# Side-chain replacements in a helical minibinder for an SRPBCC domain protein

The binder covers a mixed surface on an SRPBCC domain-containing protein from Streptomycetaceae. Loops bearing tryptophan, phenylalanine and histidine lie beside a helical stretch that runs from small and aliphatic side chains into a series of arginines. The 84-residue binder meets this surface with two helices. All structures and binding effects described here come from computation, and none is measured.

Target sequence: MTVTHPWPWPPAHQPDRSALAVHNDVTTDLSPHDLWPVLLAAANWPTWYANARHVVLPPGQRHLALGTTFTWTTFHLRIESTVRECVPESRLAWDGRALGAAGYHRWALHPTAGGGTHLVTEEVQHGPAARLAAPAMRRALQRRHQIWLEGLVRHTRRNLA

Starting binder sequence: MKKKKKYYDDDDDYDDDYDDDYEQYLKDKLLNKLDYLETLADFLKEYKKYKKKSPNNNSEYDEAAKKLLKILKIYMKNFIKEFQ

Structure prediction before any mutation:
Amino acid sequence: MTVTHPWPWPPAHQPDRSALAVHNDVTTDLSPHDLWPVLLAAANWPTWYANARHVVLPPGQRHLALGTTFTWTTFHLRIESTVRECVPESRLAWDGRALGAAGYHRWALHPTAGGGTHLVTEEVQHGPAARLAAPAMRRALQRRHQIWLEGLVRHTRRNLA
Amino acid sequence: MKKKKKYYDDDDDYDDDYDDDYEQYLKDKLLNKLDYLETLADFLKEYKKYKKKSPNNNSEYDEAAKKLLKILKIYMKNFIKEFQ
Repeated sequence: MTVTHPWPWPPAHQPDRSALAVHNDVTTDLSPHDLWPVLLAAANWPTWYANARHVVLPPGQRHLALGTTFTWTTFHLRIESTVRECVPESRLAWDGRALGAAGYHRWALHPTAGGGTHLVTEEVQHGPAARLAAPAMRRALQRRHQIWLEGLVRHTRRNLA
Repeated sequence: MKKKKKYYDDDDDYDDDYDDDYEQYLKDKLLNKLDYLETLADFLKEYKKYKKKSPNNNSEYDEAAKKLLKILKIYMKNFIKEFQ
């Protein structure tokens, strides 16, 4: 069953008022059902996405869930992130803080007519450090997030084989 | 799970996608190292522009620059270790 409705950004994380905003996407024949658990298994990201390292979830927890606070290293920064939105097989979002910057990252899994997925990941950042670093960080985010999206697809396909 | 996949013959029911995934992971590791160098260079360029436009020092931006420089010093040290 397809649900369509606006997905507003939080008031504090509006793209047009942020120091940077990036958007990446890919379309795949893999279903949202197949992609979702691989995305949620954040402790496993480092095995297929090198820009995620030392991902630590709460004790005994293997998958991200609404309200999960996790720490991880990405872009050579130690980040604390909290999941703010989690709609199964559809939407996942977290905020994050690092020294001098704050951000919001969201994923959307849109079913396609053939049973596949249009997979989208987006991030905004703000704060004085984000404004100073925005040109370099925008380029790096764009490149790394495309790798992340395509890595999710490839790793999911390999798990199903 | 924690182990990285390698290109070799340990797959019983594999297809060519396993080999492609490992190759892309290796490329991702290289891009990590290159992006680290680019980020440092671009930060230095943007800080120089900031100081040129704000010679009377805005403490908010100077504090942000101090924090970014501390972070970049840590990354330089870690980058050197990765090549040893």

Each variant is compared with the baseline, the best design up to that point. Replacements are always in the binder.

## Helix 1 at the target loops

The first variant carries Y36→N, which removes a helix 1 tyrosine that rests against target H76. Predicted binding is reduced, and the starting design remains the baseline. The variant has no reliable docked position, so its contacts cannot be read. Asparagine is much shorter than tyrosine and probably cannot supply the broad surface that the ring offers the histidine.

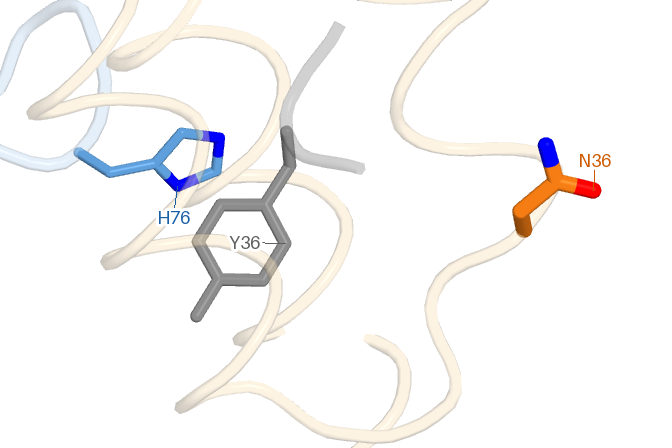
Y36→N beside target H76, with the variant laid onto the earlier pose; in the close-ups, the old side chain is gray, the new one orange and target residues blue. Throughout, dashed lines are the polar contacts of just the one model drawn; some don't hold up in repeat predictions, and the text doesn't count them.

Y25→F removes the hydroxyl from a ring that lies against target W48 and A50. The replacement is predicted to stabilize the complex, and this variant becomes the baseline. The phenylalanine keeps those partners and adds target T47 and Y49, while binder D17 loses its backbone hydrogen bond to target R158. Without a hydroxyl that needs water or a bonding partner, the ring can presumably settle more closely along the loop.

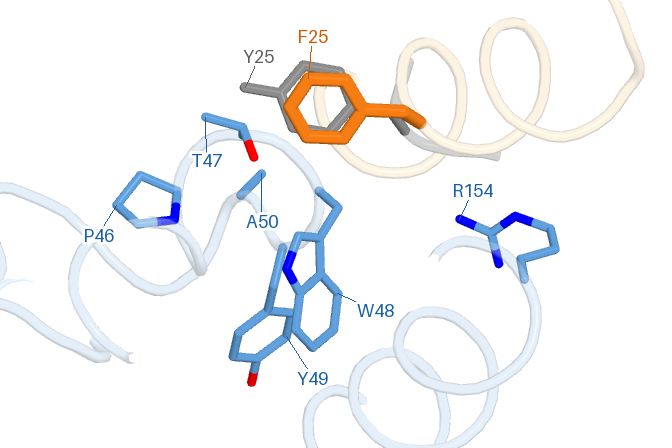
Y25→F with target P46, T47, W48, Y49, A50 and R154.

## Contacts along the target's helical stretch

The next variant combines D21→Y, F43→M and K67→E. In the baseline, D21 forms a salt bridge with target R154 and lies against H155 and R158, F43 covers target A133 and A136, and K67 in helix 2 touches target A129. Predicted binding is essentially unchanged, and the replacements are not retained.

Y21 keeps the same neighbors but exchanges the salt bridge for a hydrogen bond to target H155. M43 reaches only target A133, and E67 grazes target G100 and A129. The replacements may each be tolerated, or their gains and losses may cancel.

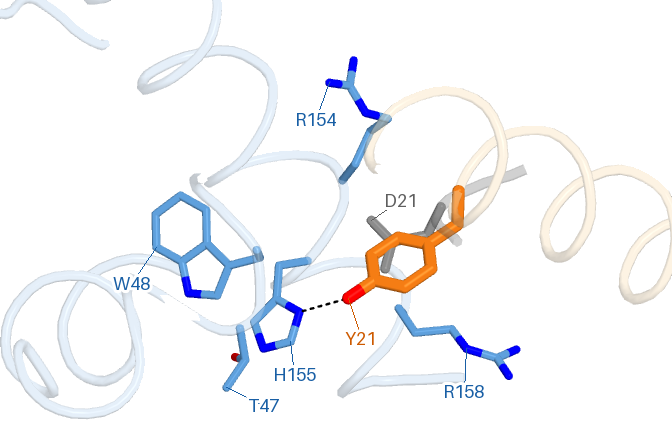
D21→Y with target T47, W48, R154, H155 and R158.

F43→K alone puts a lysine in place of the ring over target A133 and A136. It is predicted to be very harmful, and the baseline stands. No dependable model of the complex emerges. The alanines offer a charged amine nothing to pair with, and target R139 is nearby, so the likely problem is positive charge on a nonpolar patch. That would also explain why the variant with uncharged methionine here holds up.

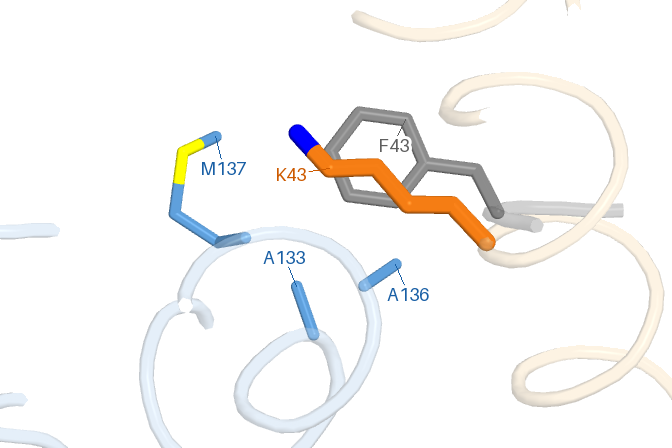
F43→K with target A133, A136 and M137.

## The central loops and helix 2

Y36→N is tested again, now alongside F25, with the tyrosine still resting on target H76. This time it is predicted to diminish binding sharply, and it is again discarded. Once more the binder's placement is uncertain. The agreement between the two backgrounds suggests that the tyrosine's role does not depend on which ring occupies position 25.

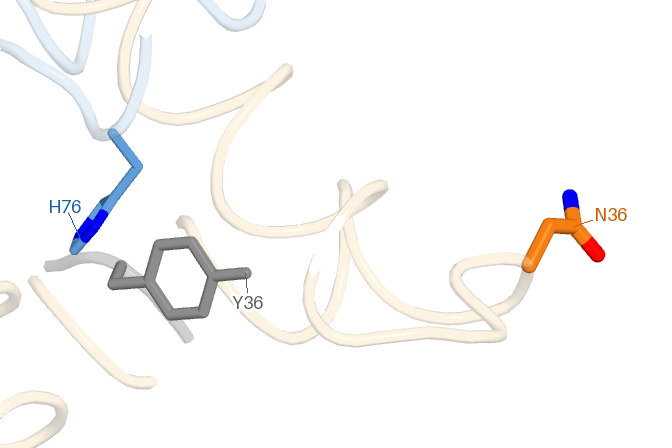
Y36→N beside target H76, with the variant superimposed on the baseline pose.

D28→L exchanges an aspartate for a nonpolar side chain of similar shape. D28 hydrogen-bonds to the backbone of target A50, forms a salt bridge with target R144, and fits against A50 and I147. The replacement is predicted to destabilize the complex severely and is dropped. The variant cannot be placed on the target with confidence. Leucine could in principle cover the nonpolar neighbors, but it can make neither polar interaction, which probably leaves the backbone and the arginine without a partner.

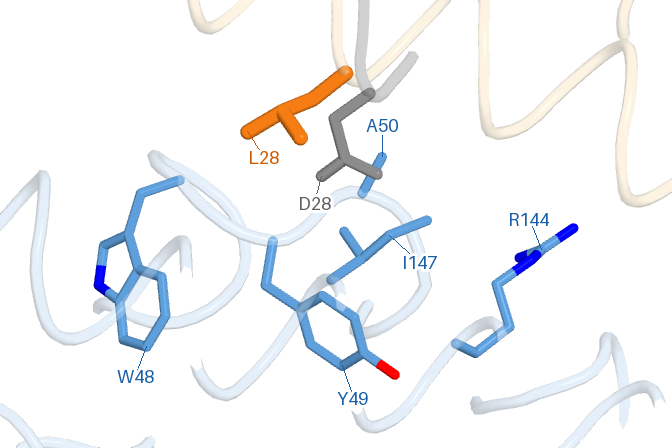
D28→L with target W48, Y49, A50, R144 and I147.

F25→G removes the whole side chain that spans target T47 through A50. Predicted binding is reduced, so F25 stays. Glycine makes no lasting contact, and the loss spreads: binder D21 no longer leans on target R154, D28 leaves target I147, and N32 loses its hydrogen bond to target R144. The ring appears to seat this whole part of helix 1, and glycine's flexibility may also loosen the helix itself.

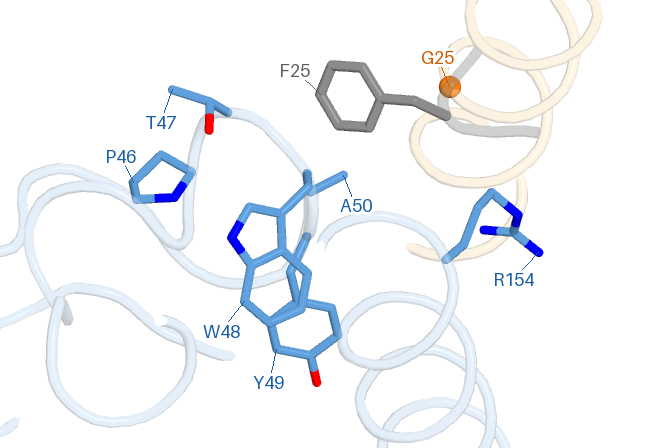
F25→G with target P46, T47, W48, Y49, A50 and R154.

In helix 2, L68→V shortens a leucine that contacts target A133. This replacement is predicted to be harmful, and the baseline keeps its leucine. The valine only brushes target L99, and a new contact between binder Y47 and target L132 evidently does not compensate. Valine has less reach and is less favorable in a helix, either of which could account for the result.

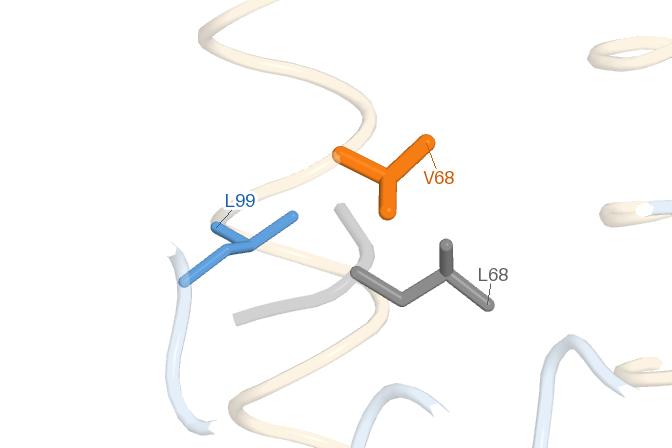
L68→V near target L99, with the baseline binder laid onto the new pose.

D28→S puts a small polar residue in place of the aspartate that links the backbone of target A50 to target R144. Predicted binding is greatly reduced, and D28 is kept. As with leucine, no trustworthy binding geometry is found. Serine can form hydrogen bonds, but it is shorter and uncharged. Taken together, the two variants suggest that the site needs the carboxylate, since neither bulk nor polarity alone substitutes for it.

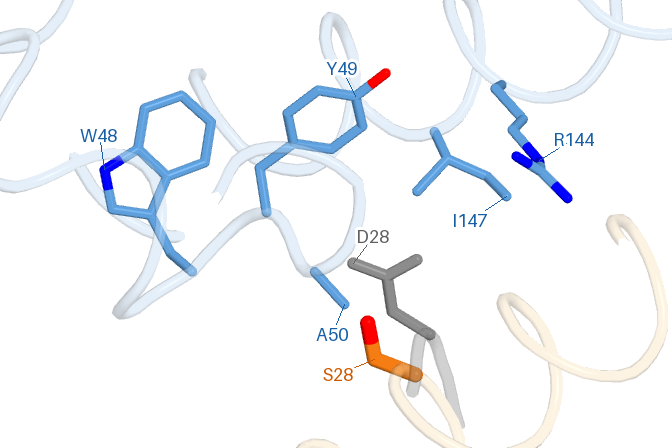
D28→S with target W48, Y49, A50, R144 and I147.

Y75→Q replaces a helix 2 tyrosine that hydrogen-bonds to the backbone of target F75 and lies against target H76. The variant is predicted to diminish binding and is set aside. Glutamine still touches H76, but the hydrogen bond is gone. The rigid ring probably holds its hydroxyl at a distance and angle that a flexible amide does not reproduce.

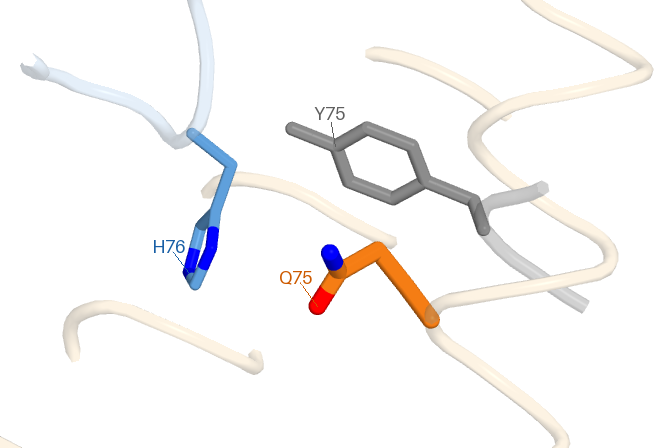
Y75→Q beside target H76, with the baseline binder overlaid on the new pose.

## Helix 1 beside the target arginines

T39→L enlarges a threonine that makes only glancing contact with target A140. The replacement is predicted to boost binding strongly and enters the baseline. Leucine lies against both target A136 and A140. Farther along the binder, Y18 gains contact with target R158, and D21 gains a backbone hydrogen bond to target R154. The small alanines likely leave a nonpolar hollow that leucine fills better than threonine, and leucine also suits a helix better.

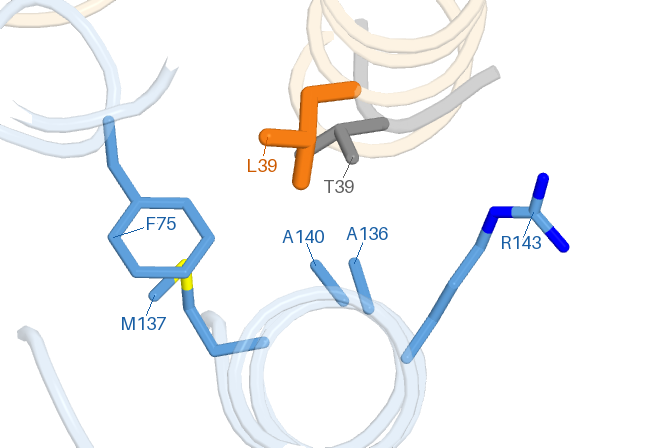
T39→L with target F75, A136, M137, A140 and R143.

D17→N neutralizes an aspartate that skims target R158 and A161. It is predicted to be harmless but brings no advantage, so it is not carried forward. The asparagine has no persistent partner, although binder D21 gains contact with target H155. A charge this loosely engaged at the edge of the site probably contributes little.

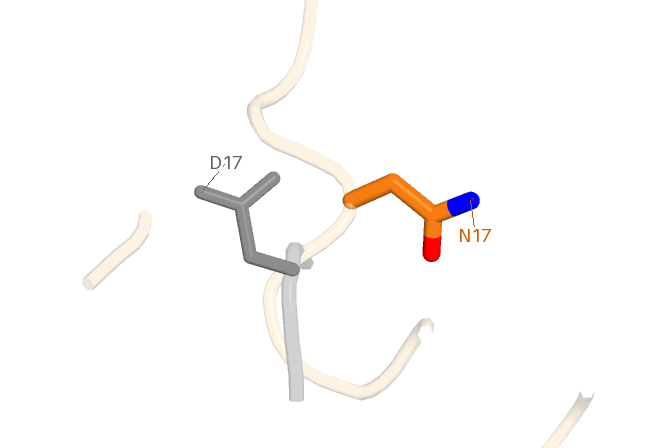
D17→N, with the baseline binder laid onto the new pose and no target residue close enough to be drawn.

L31→F introduces an aromatic ring where leucine only just reaches target R144. The complex is predicted to be strongly destabilized, and L31 remains. The phenylalanine contacts R144 just as lightly. Elsewhere, binder D21 loses its hydrogen bonds with target R154 and H155, and N32 draws away from target R144. The ring may shift the helix, but the contacts at position 31 do not themselves explain so large an effect.

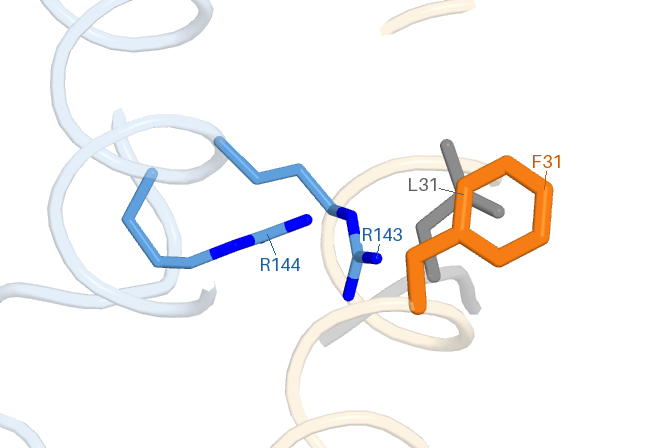
L31→F with target R143 and R144.

N32→L replaces an amide that sits among target A50, N51 and R144. Predicted binding is improved, and the leucine joins the baseline. It keeps the same neighbors, while binder Y36 gains a hydrogen bond to target N51, and both Y36 and L39 now reach target F75. Some contacts lapse: binder D28 with the surface of target A50, L68 with target L132, and I74 with target L77. The asparagine makes no hydrogen bond to the target in the preceding baseline, so a nonpolar side chain of similar size plausibly costs less to bury.

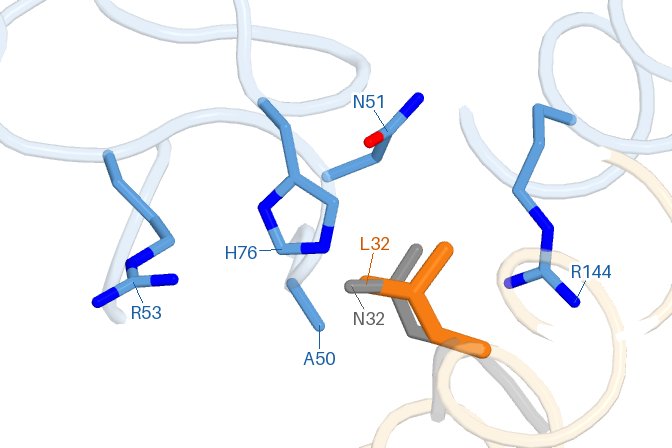
N32→L with target A50, N51, R53, H76 and R144.

## The rim of the interface

D16→E lengthens an acidic side chain that has no stable contact with the target. Predicted binding is about the same, and the baseline is retained. Glutamate finds no partner either, as expected for a conservative change outside the contact surface.

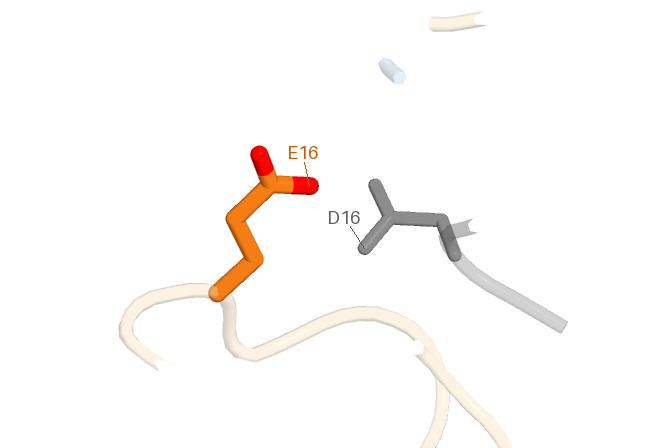
D16→E, with the baseline binder superimposed on the new pose and no target residue near enough to show.

Q24→A, E46→L and A65→I are made together. Q24 rests against target R154, E46 lies on target P135, and A65 in helix 2 is in faint contact with target L132. The combination is predicted to be helpful and becomes the baseline.

A24 still touches target R154, L46 lightly contacts target L132, A133, P135 and A136, and I65 remains at the fringe of L132. Binder Y50 gains a hydrogen bond to the backbone of target L132, while D28 and D35 close up against target A50 and R144, respectively. Contacts are lost between binder L39 and target M137, Y61 and target L132, and I71 and target L77. More nonpolar surface near target L132 may help, as may alanine's preference for helices, but the gain cannot be assigned to any one replacement.

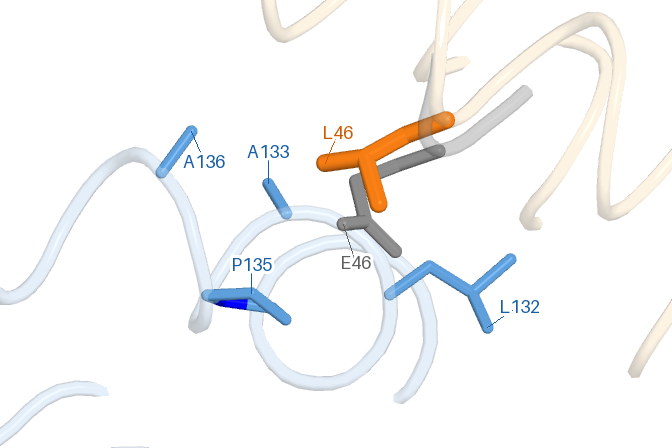
E46→L with target L132, A133, P135 and A136.

## The resulting complex

This last variant is the best overall and carries Q24→A, Y25→F, N32→L, T39→L, E46→L and A65→I. Its predicted binding is greatly improved over the starting design, and its interface is modelled with confidence.

Final binder sequence: MKKKKKYYDDDDDYDDDYDDDYEAFLKDKLLLKLDYLELLADFLKLYKKYKKKSPNNNSEYDEAIKKLLKILKIYMKNFIKEFQ

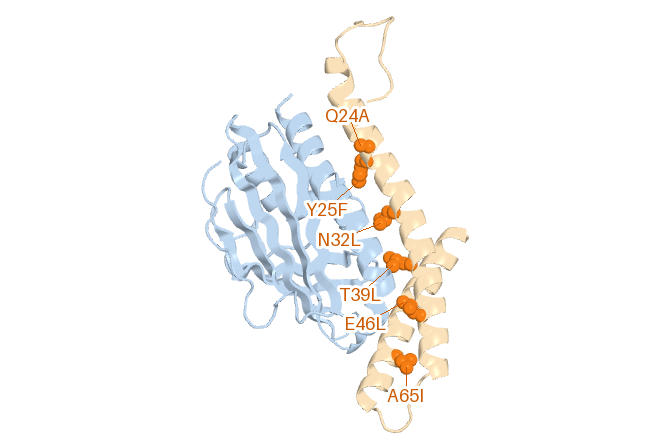
The whole final complex, with the target pale blue, the binder pale orange and the side chains that differ from the start as orange spheres.

## What the target wants from a binder

The predictions favor a helix that presents nonpolar side chains to the target's loops and alanines, with acids alongside to meet its arginines. On the nonpolar face, they favor phenylalanine at binder position 25 along target T47 to A50, leucine at 32 beside target A50 and N51, and leucine at 39 over target A136 and A140, where the largest single gain arises. Position 43 suits a large uncharged residue such as phenylalanine, and position 68 prefers leucine to valine.

Among the polar contacts, the evidence is strongest for aspartate at binder position 28, which joins the backbone of target A50 to R144. Tyrosines at 36 and 75 are favored around target F75 and H76, where they provide both ring contact and hydrogen bonds. Binder D35, E38 and D42 pair with target R139, R143 and R144 in the final model, although no variant tests them. Positions 16 and 17 tolerate conservative changes.

The predictions argue against removing the charge at binder position 28, exchanging the rings at 25, 36 or 75 for smaller nonaromatic residues, placing lysine at 43, or enlarging L31 to phenylalanine. Added hydrophobicity is favored where it meets a suitable surface without displacing a well-paired polar group.